# Redesigning a minibinder for a bacterial antitoxin

The target is a bacterial antitoxin: MRAVNYSHARNNLKSLIDDVDQNFEEYLITTKNNTKAMLISVDEYNAMKETLYLLSTPANRERLLESIQQIEAGRFSEKELIEE

The starting binder is: NILSELIEKLKKILKKYYEKEGNPNAEPMASVLAHLIARSAYKSYRAEKGGKLTPEEKEEMAEDVVEELEKLLQ

Predicted structure:
């Protein structure tokens, strides 16, 4: 996550939008009054919503966490025998 | 874009996997995990390369990620 102030965001908005869409970036936009907002991609927002949905029941939550654990343990690793 | 295409490829692989399991939520499971995998891989490659990936580097990453997922799920 990167922080930018209001003036920077205003002057570079298209560039920031392209960046969140194409490079998995997130921007914290701050103002003089300490108001804060996030710029995130639509895909990131939808992934958050889907995650909240899956976490809402124990069965879905357990399967999701198990899948995340499997992915993190594998880490695109070369040790396929260990994963079998 | 390259990252969106990667996410769609990962979703297809994962959806098929969860459907074989009989998971009634295969679509949202695949969607969440595809995004997580792509984002995690991109951040890892970006840290190694020292900055945003070029289109060529994104394609290299995408090929590696798909291959690794297929191996993980077999």
């Amino acid at each position: 996550m990167r922080a930018v102030n209001y003036s920077h965001a205003r002057n570079n908005l298209k560039s920031l939008i392209d960046d969140v869409d194409q490079n998995f970036e997130e921007y914290l936009i701050t103002t003089k009054n300490n108001t804060k907002a996030m710029l995130i991609s639509v895909d990131e927002y939808n992934a958050m919503k889907e995650t909240l949905y899956l976490l809402s029941t124990p069965a879905n939550r357990e399967r999701l966490l198990e899948s995340i654990q499997q992915i993190e343990a594998g880490r695109f690793s070369e040790k396929e025998l260990i994963e079998e | 874009n390259i990252l969106s295409e990667l996410i769609e490829k990962l979703k297809k692989i994962l959806k098929k996997y969860y459907e074989k399991e009989g998971n009634p939520n295969a679509e949202p499971m695949a969607s969440v995990l595809a995004h997580l995998i792509a984002r995690s891989a991109y951040k890892s490659y970006r840290a190694e390369k020292g900055g945003k990936l070029t289109p060529e580097e994104k394609e290299e990453m995408a090929e590696d990620v798909v291959e690794e997922l297929e191996k993980l799920l077999q």

All structures and effects on binding here are computational predictions, not measurements.

1. The first design changes the binder's Leu33 to Met and Arg39 to Ser, and predicted affinity falls. Met33 stays against target Ser67 and Ile71, trading Leu64 for Ile68. Ser39 still touches target Phe24 but cannot form arginine's salt bridges with Glu26 and Glu44, which seems the likelier cost.

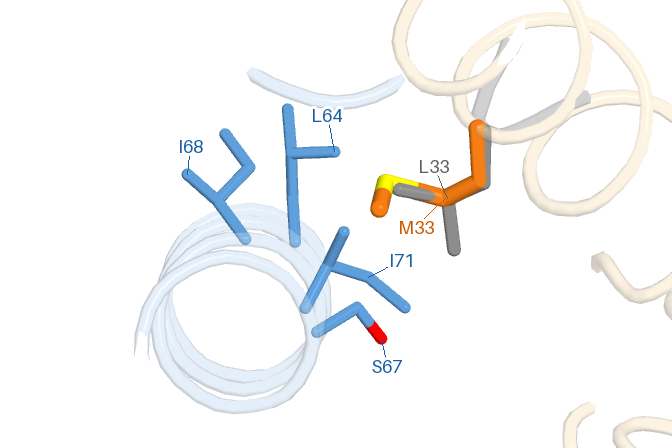
Leu33 to Met beside target Leu64, Ser67, Ile68 and Ile71, with the old side chain gray, the new one orange and the target's residues blue. The close-ups each come from a single predicted structure, whose polar contacts are dashed; the text follows the consensus of the predictions, so the two can differ.

2. With Ala38 to Phe and Arg39 to Lys in the binder's second helix, predicted affinity drops below that of the start. Lysine keeps the salt bridges, and both new residues touch target Phe24, but the binder's Ile7 loses that ring. Phe38 may crowd the spot, though lysine could also be a poorer fit than arginine.

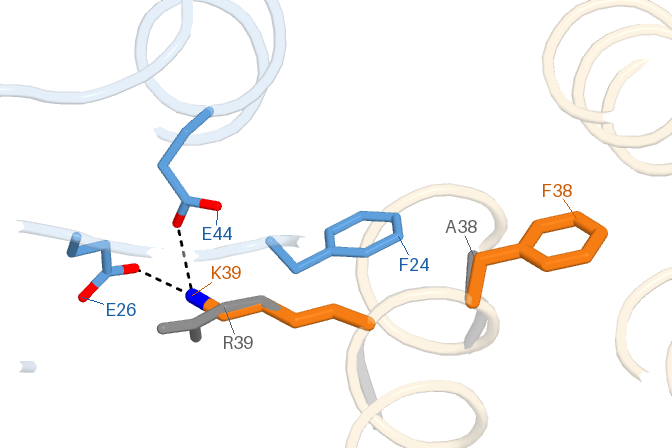
Ala38 to Phe and Arg39 to Lys, with target Phe24, Glu26 and Glu44.

3. Next come Met29 to Phe and Glu68 to Lys. Predicted affinity rises, making this the best design so far. Phe29 keeps methionine's contacts with target Leu54, Arg63 and Leu64 and adds Asn60, perhaps filling this largely nonpolar patch better. In the third helix, Lys68 stays against target Phe76, reaches Leu81 and hydrogen-bonds to the Gly74 backbone. Either replacement could be responsible, and both carry forward.

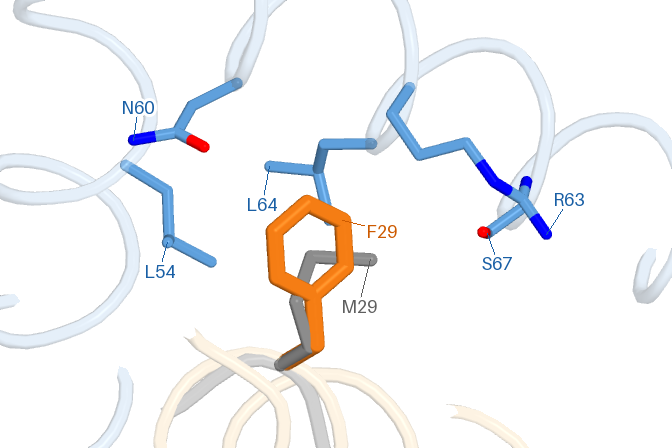
Met29 to Phe among target Leu54, Asn60, Arg63, Leu64 and Ser67.

4. Changing Phe29 to Tyr and Tyr42 to Asn makes predicted affinity fall sharply. Tyr29 keeps the ring's contacts and adds a hydrogen bond to the target's Asn60 backbone, while Asn42 loses tyrosine's packing and hydrogen bond with target Asn23. Burying a hydroxyl at 29 or removing the ring at 42 might explain the loss.

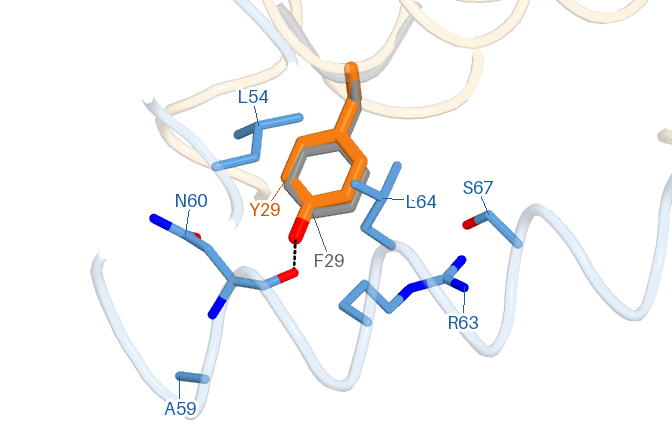
Phe29 to Tyr, with target Leu54, Asn60, Arg63 and Leu64.

5. Tyr17 to His and Tyr45 to Arg leave predicted affinity about level, so neither is kept. Position 17 only grazes target Gln70 either way. Tyr45 lies against target Glu78 and Leu81, whereas arginine just brushes Glu78, suggesting that this packing near the target's tail is dispensable.

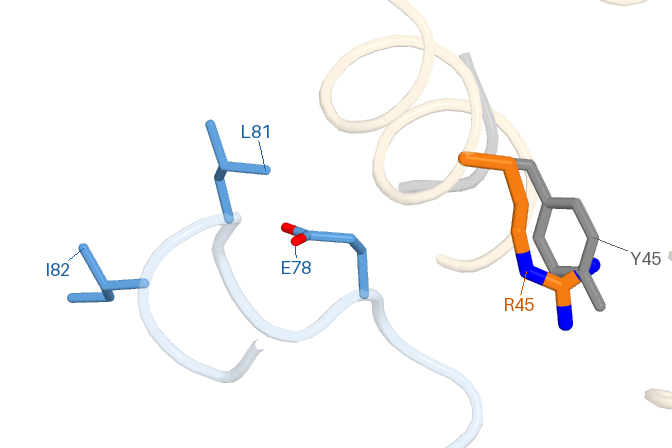
Tyr45 to Arg near target Glu78, Leu81 and Ile82.

6. This design combines Val32 to Lys with Arg39 to Gln. Predicted affinity falls steeply, and the binder can no longer be placed reliably, so the new contacts are unknown. Plausibly, lysine's charge suits valine's seat against target Glu50, Thr51 and Leu54 poorly, while neutral glutamine cannot replace the salt bridges at 39.

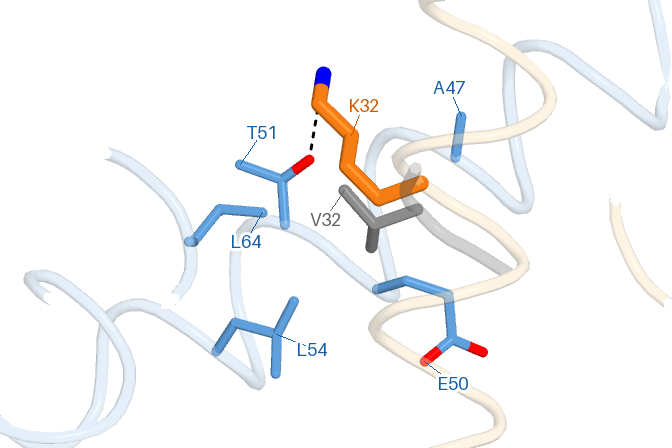
Val32 to Lys among target Ala47, Glu50, Thr51, Leu54 and Leu64.

7. After Pro28 to Thr and Tyr45 to Gln, predicted affinity rises, and this becomes the best design so far. Early in the second helix, Thr28 keeps proline's contact with target Leu54 and trades Tyr53 for Glu50. Gln45 gives up tyrosine's packing, and the binder's Glu48 no longer sits near target Glu78. Relief of that repulsion may help, but the contacts offer no clear cause.

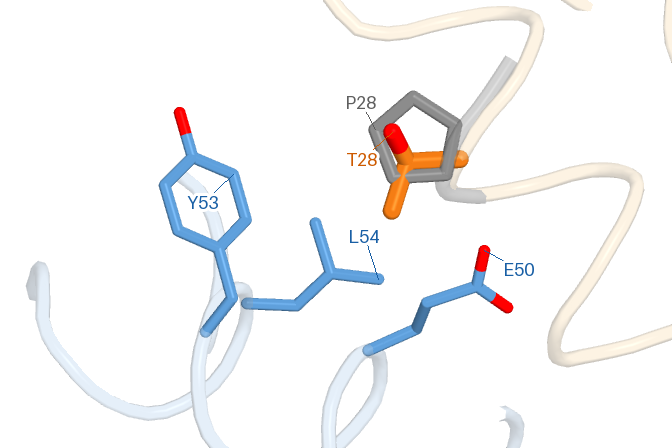
Pro28 to Thr beside target Glu50, Tyr53 and Leu54.

8. Predicted affinity falls with Ser4 to Asp and Arg39 to Glu. Asp4, in the first helix, lands near target Asp21 and Asp43, and Glu39 faces target Glu26 and Glu44, its position's former salt-bridge partners. Both put negative charge against an acidic surface, so repulsion is the likely reason.

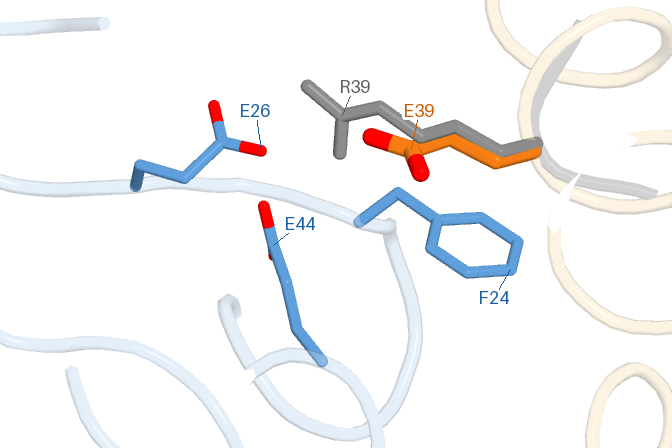
Arg39 to Glu, with target Phe24, Glu26 and Glu44.

9. Here the replacements are Glu21 to Asn and Phe29 to Ile, and predicted affinity plunges. Asn21 loses the salt bridge to target Arg63. Ile29 only skims target Arg63 and Ser67, leaving Leu54 and Leu64 behind, and the binder shifts position. The short, branched side chain probably cannot fill the ring's place, though the lost charge may contribute.

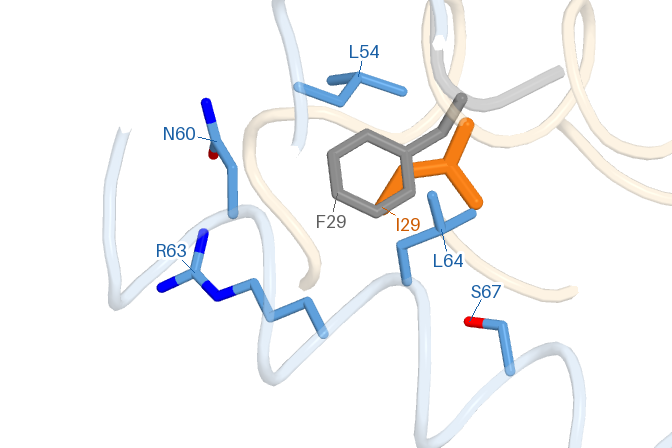
Phe29 to Ile, with target Leu54, Asn60, Arg63, Leu64 and Ser67.

10. Leu36 to His with Leu69 to Gln makes little difference to predicted affinity, and both are set aside. The leucines rest against target Ile68 and Phe76 respectively, while their polar replacements make only glancing contacts. This end of the interface appears fairly forgiving.

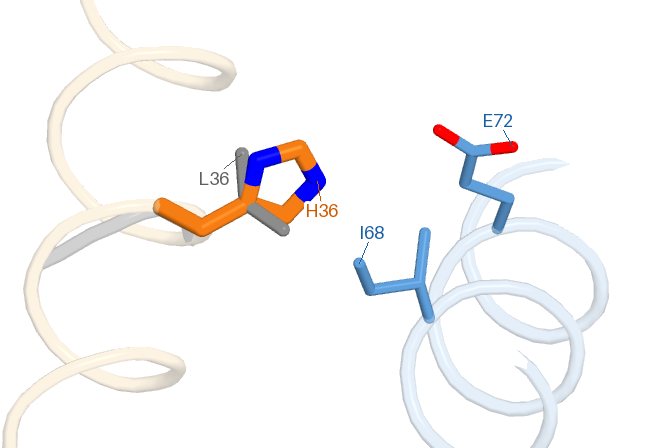
Leu36 to His near target Ile68 and Glu72.

11. When the design takes Tyr18 to Glu and Arg46 to Ser, predicted affinity falls. Glu18 gives up tyrosine's hydrogen bond to target Ser67 and pairs with Arg63, but the binder's Glu21 loses that same partner. Ser46 drops the salt bridge to target Glu25. The new charge pair thus seems to replace an existing one without making up for the losses.

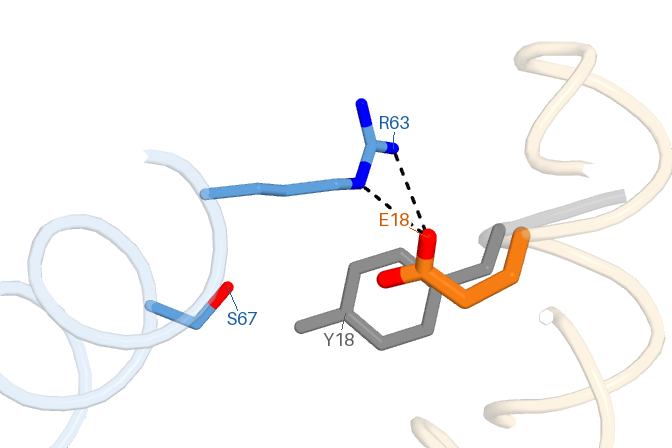
Tyr18 to Glu beside target Arg63 and Ser67.

12. Ala41 to Tyr and Asp64 to Ala hold predicted affinity roughly steady and are not carried forward. Ala41 only brushes target Phe76, and the larger tyrosine finds no lasting partner. The binder's position 64 has none before or after, so both replacements probably lie outside the working interface.

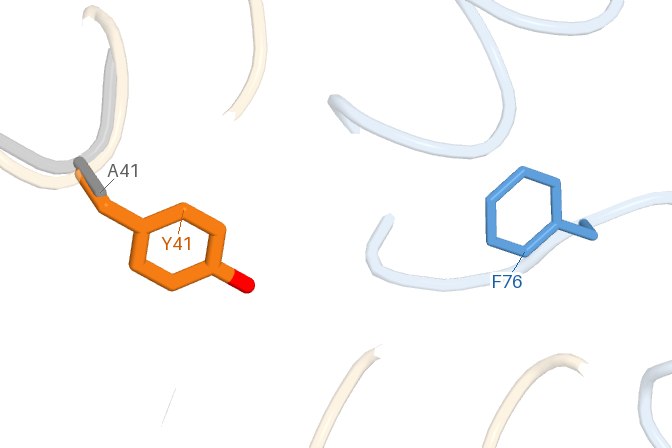
Ala41 to Tyr, with target Phe76.

13. The next pair, Val32 to Arg and Glu48 to Gln, lowers predicted affinity. Arg32 touches target Ala47 and hydrogen-bonds with Glu50 and Thr51, but loses valine's contact with Leu54. The binder's Leu33 also loses target Leu64. Since position 48 hardly meets the target, disturbed nonpolar packing is the more plausible cause.

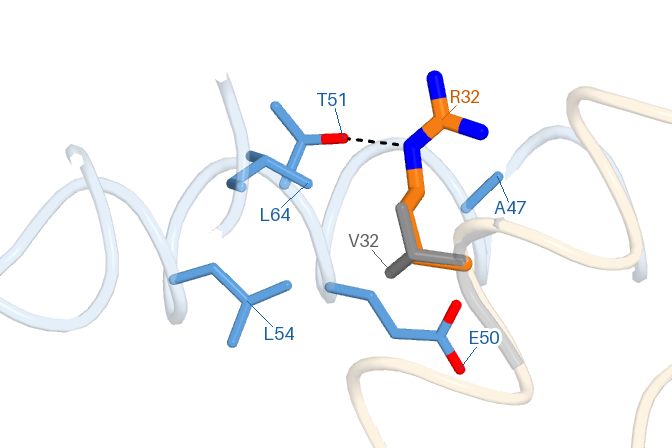
Val32 to Arg among target Ala47, Glu50, Thr51, Leu54 and Leu64.

14. With Phe29 to Leu and Lys58 to Gln, predicted affinity declines. Leucine keeps target Leu64 but lets go of Leu54, Asn60 and Arg63, suggesting it covers too little of the patch. Gln58, in the third helix, loses lysine's hydrogen bonds to target Asn23 and the Gln22 backbone, which may also matter.

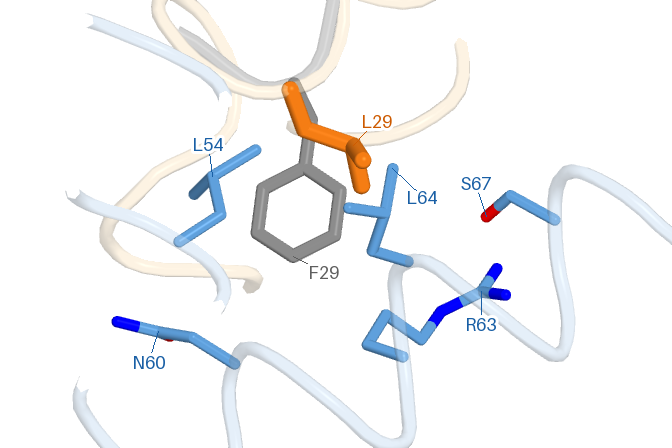
Phe29 to Leu, with target Leu54, Asn60, Arg63, Leu64 and Ser67.

15. Predicted affinity falls after Val32 to Ile and Leu69 to Asn. Ile32 touches the same target residues as valine, yet the binder's Leu33 loses target Leu64 and its Asn25 loses a hydrogen bond to target Tyr53. Asn69 loosens contact with target Phe76. Glutamine was tolerated at 69, so extra bulk at 32 is a reasonable but unproven suspect.

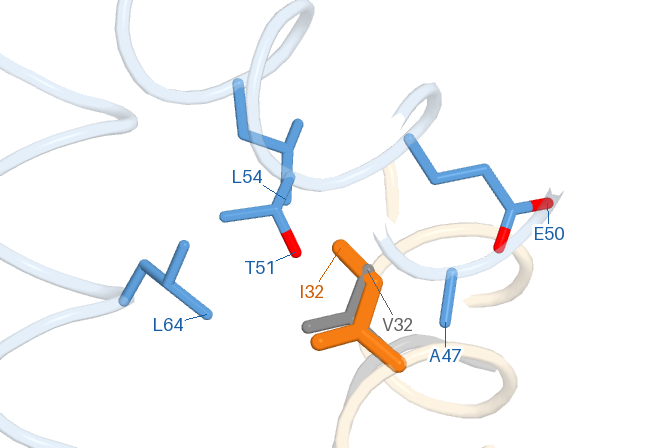
Val32 to Ile among target Ala47, Glu50, Thr51, Leu54 and Leu64.

16. In the first helix, the design changes Leu3 to Ala and Ser4 to His. Predicted affinity rises, and it becomes the best design so far. Ala3 keeps target Phe24 and adds Gln22, while His4 hydrogen-bonds to target Asp21 where serine only grazed Asp43. Nearby, a hydrogen bond to target Asn23 is lost at the binder's Tyr42, and one to its backbone appears at Arg46. The smaller residue and the new donor may together seat the helix better.

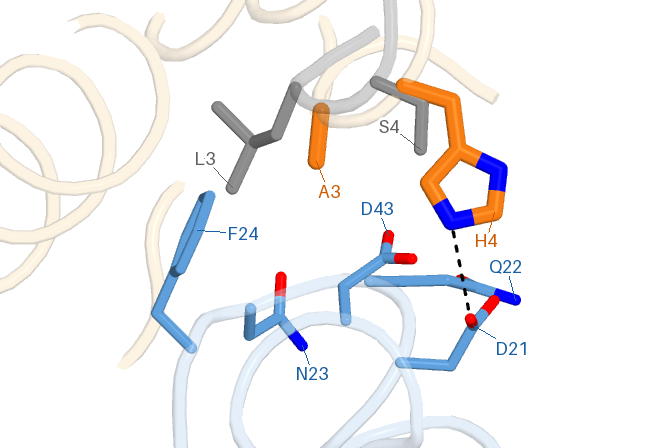
Leu3 to Ala and Ser4 to His, with target Asp21, Gln22, Asn23, Phe24 and Asp43.

17. Tyr18 to Asp and Ala38 to Trp send predicted affinity far down, leaving no trustworthy binding arrangement to inspect. Aspartate may be too short to make tyrosine's hydrogen bond to target Ser67, and tryptophan may not fit alanine's space beside target Phe24. Both guesses agree with the earlier designs carrying Glu18 and Phe38.

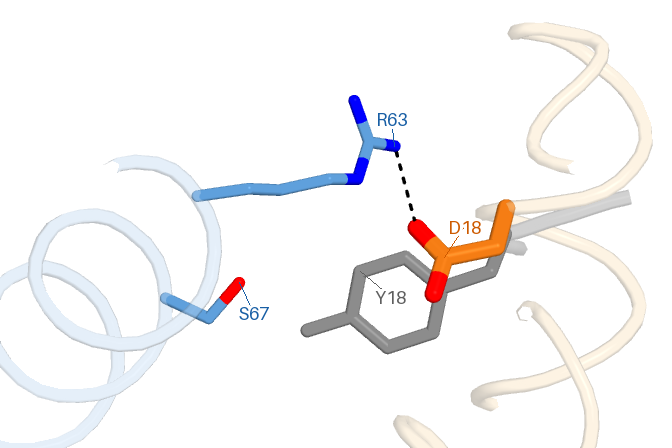
Tyr18 to Asp near target Arg63 and Ser67.

The best design overall is design 16, with far higher predicted affinity than the start and a confidently modelled interface. It carries Leu3 to Ala, Ser4 to His, Pro28 to Thr, Met29 to Phe, Tyr45 to Gln and Glu68 to Lys.

Its sequence is: NIAHELIEKLKKILKKYYEKEGNPNAETFASVLAHLIARSAYKSQRAEKGGKLTPEEKEEMAEDVVEKLEKLLQ

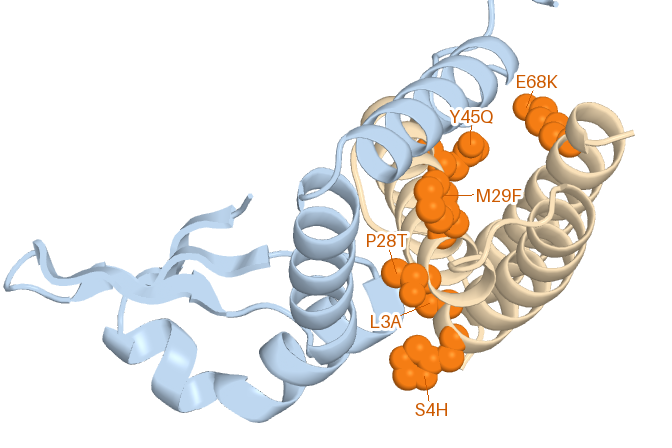
The whole final complex, with the target pale blue, the binder pale orange and the side chains that differ from the start as orange spheres.

Replacements always came in pairs, so what this target wants at any single position is an inference. Against the target's helices, the predictions favor phenylalanine at binder position 29, covering target Leu54 and Leu64, with a compact valine at 32 and threonine at 28. Leu33 extends that nonpolar surface, while Tyr18 and Glu21 pair with target Ser67 and Arg63.

Around target Phe24, they favor small residues at binder positions 3 and 38, alongside Ile7, His35 and Tyr42. The acidic surface nearby suits donors and positive charge: His4 for target Asp21, Arg39 for Glu26 and Glu44, and Arg46 for Glu25. Lys58 bonds to target Asn23, and Lys68 rests against target Phe76.

The predictions disfavor acids at binder positions 4, 18 and 39, other substitutes for Arg39, large rings at 38, anything bigger than valine at 32, and leucine, isoleucine or tyrosine at 29. Positions 17, 36, 41, 45 and 64 appear more tolerant.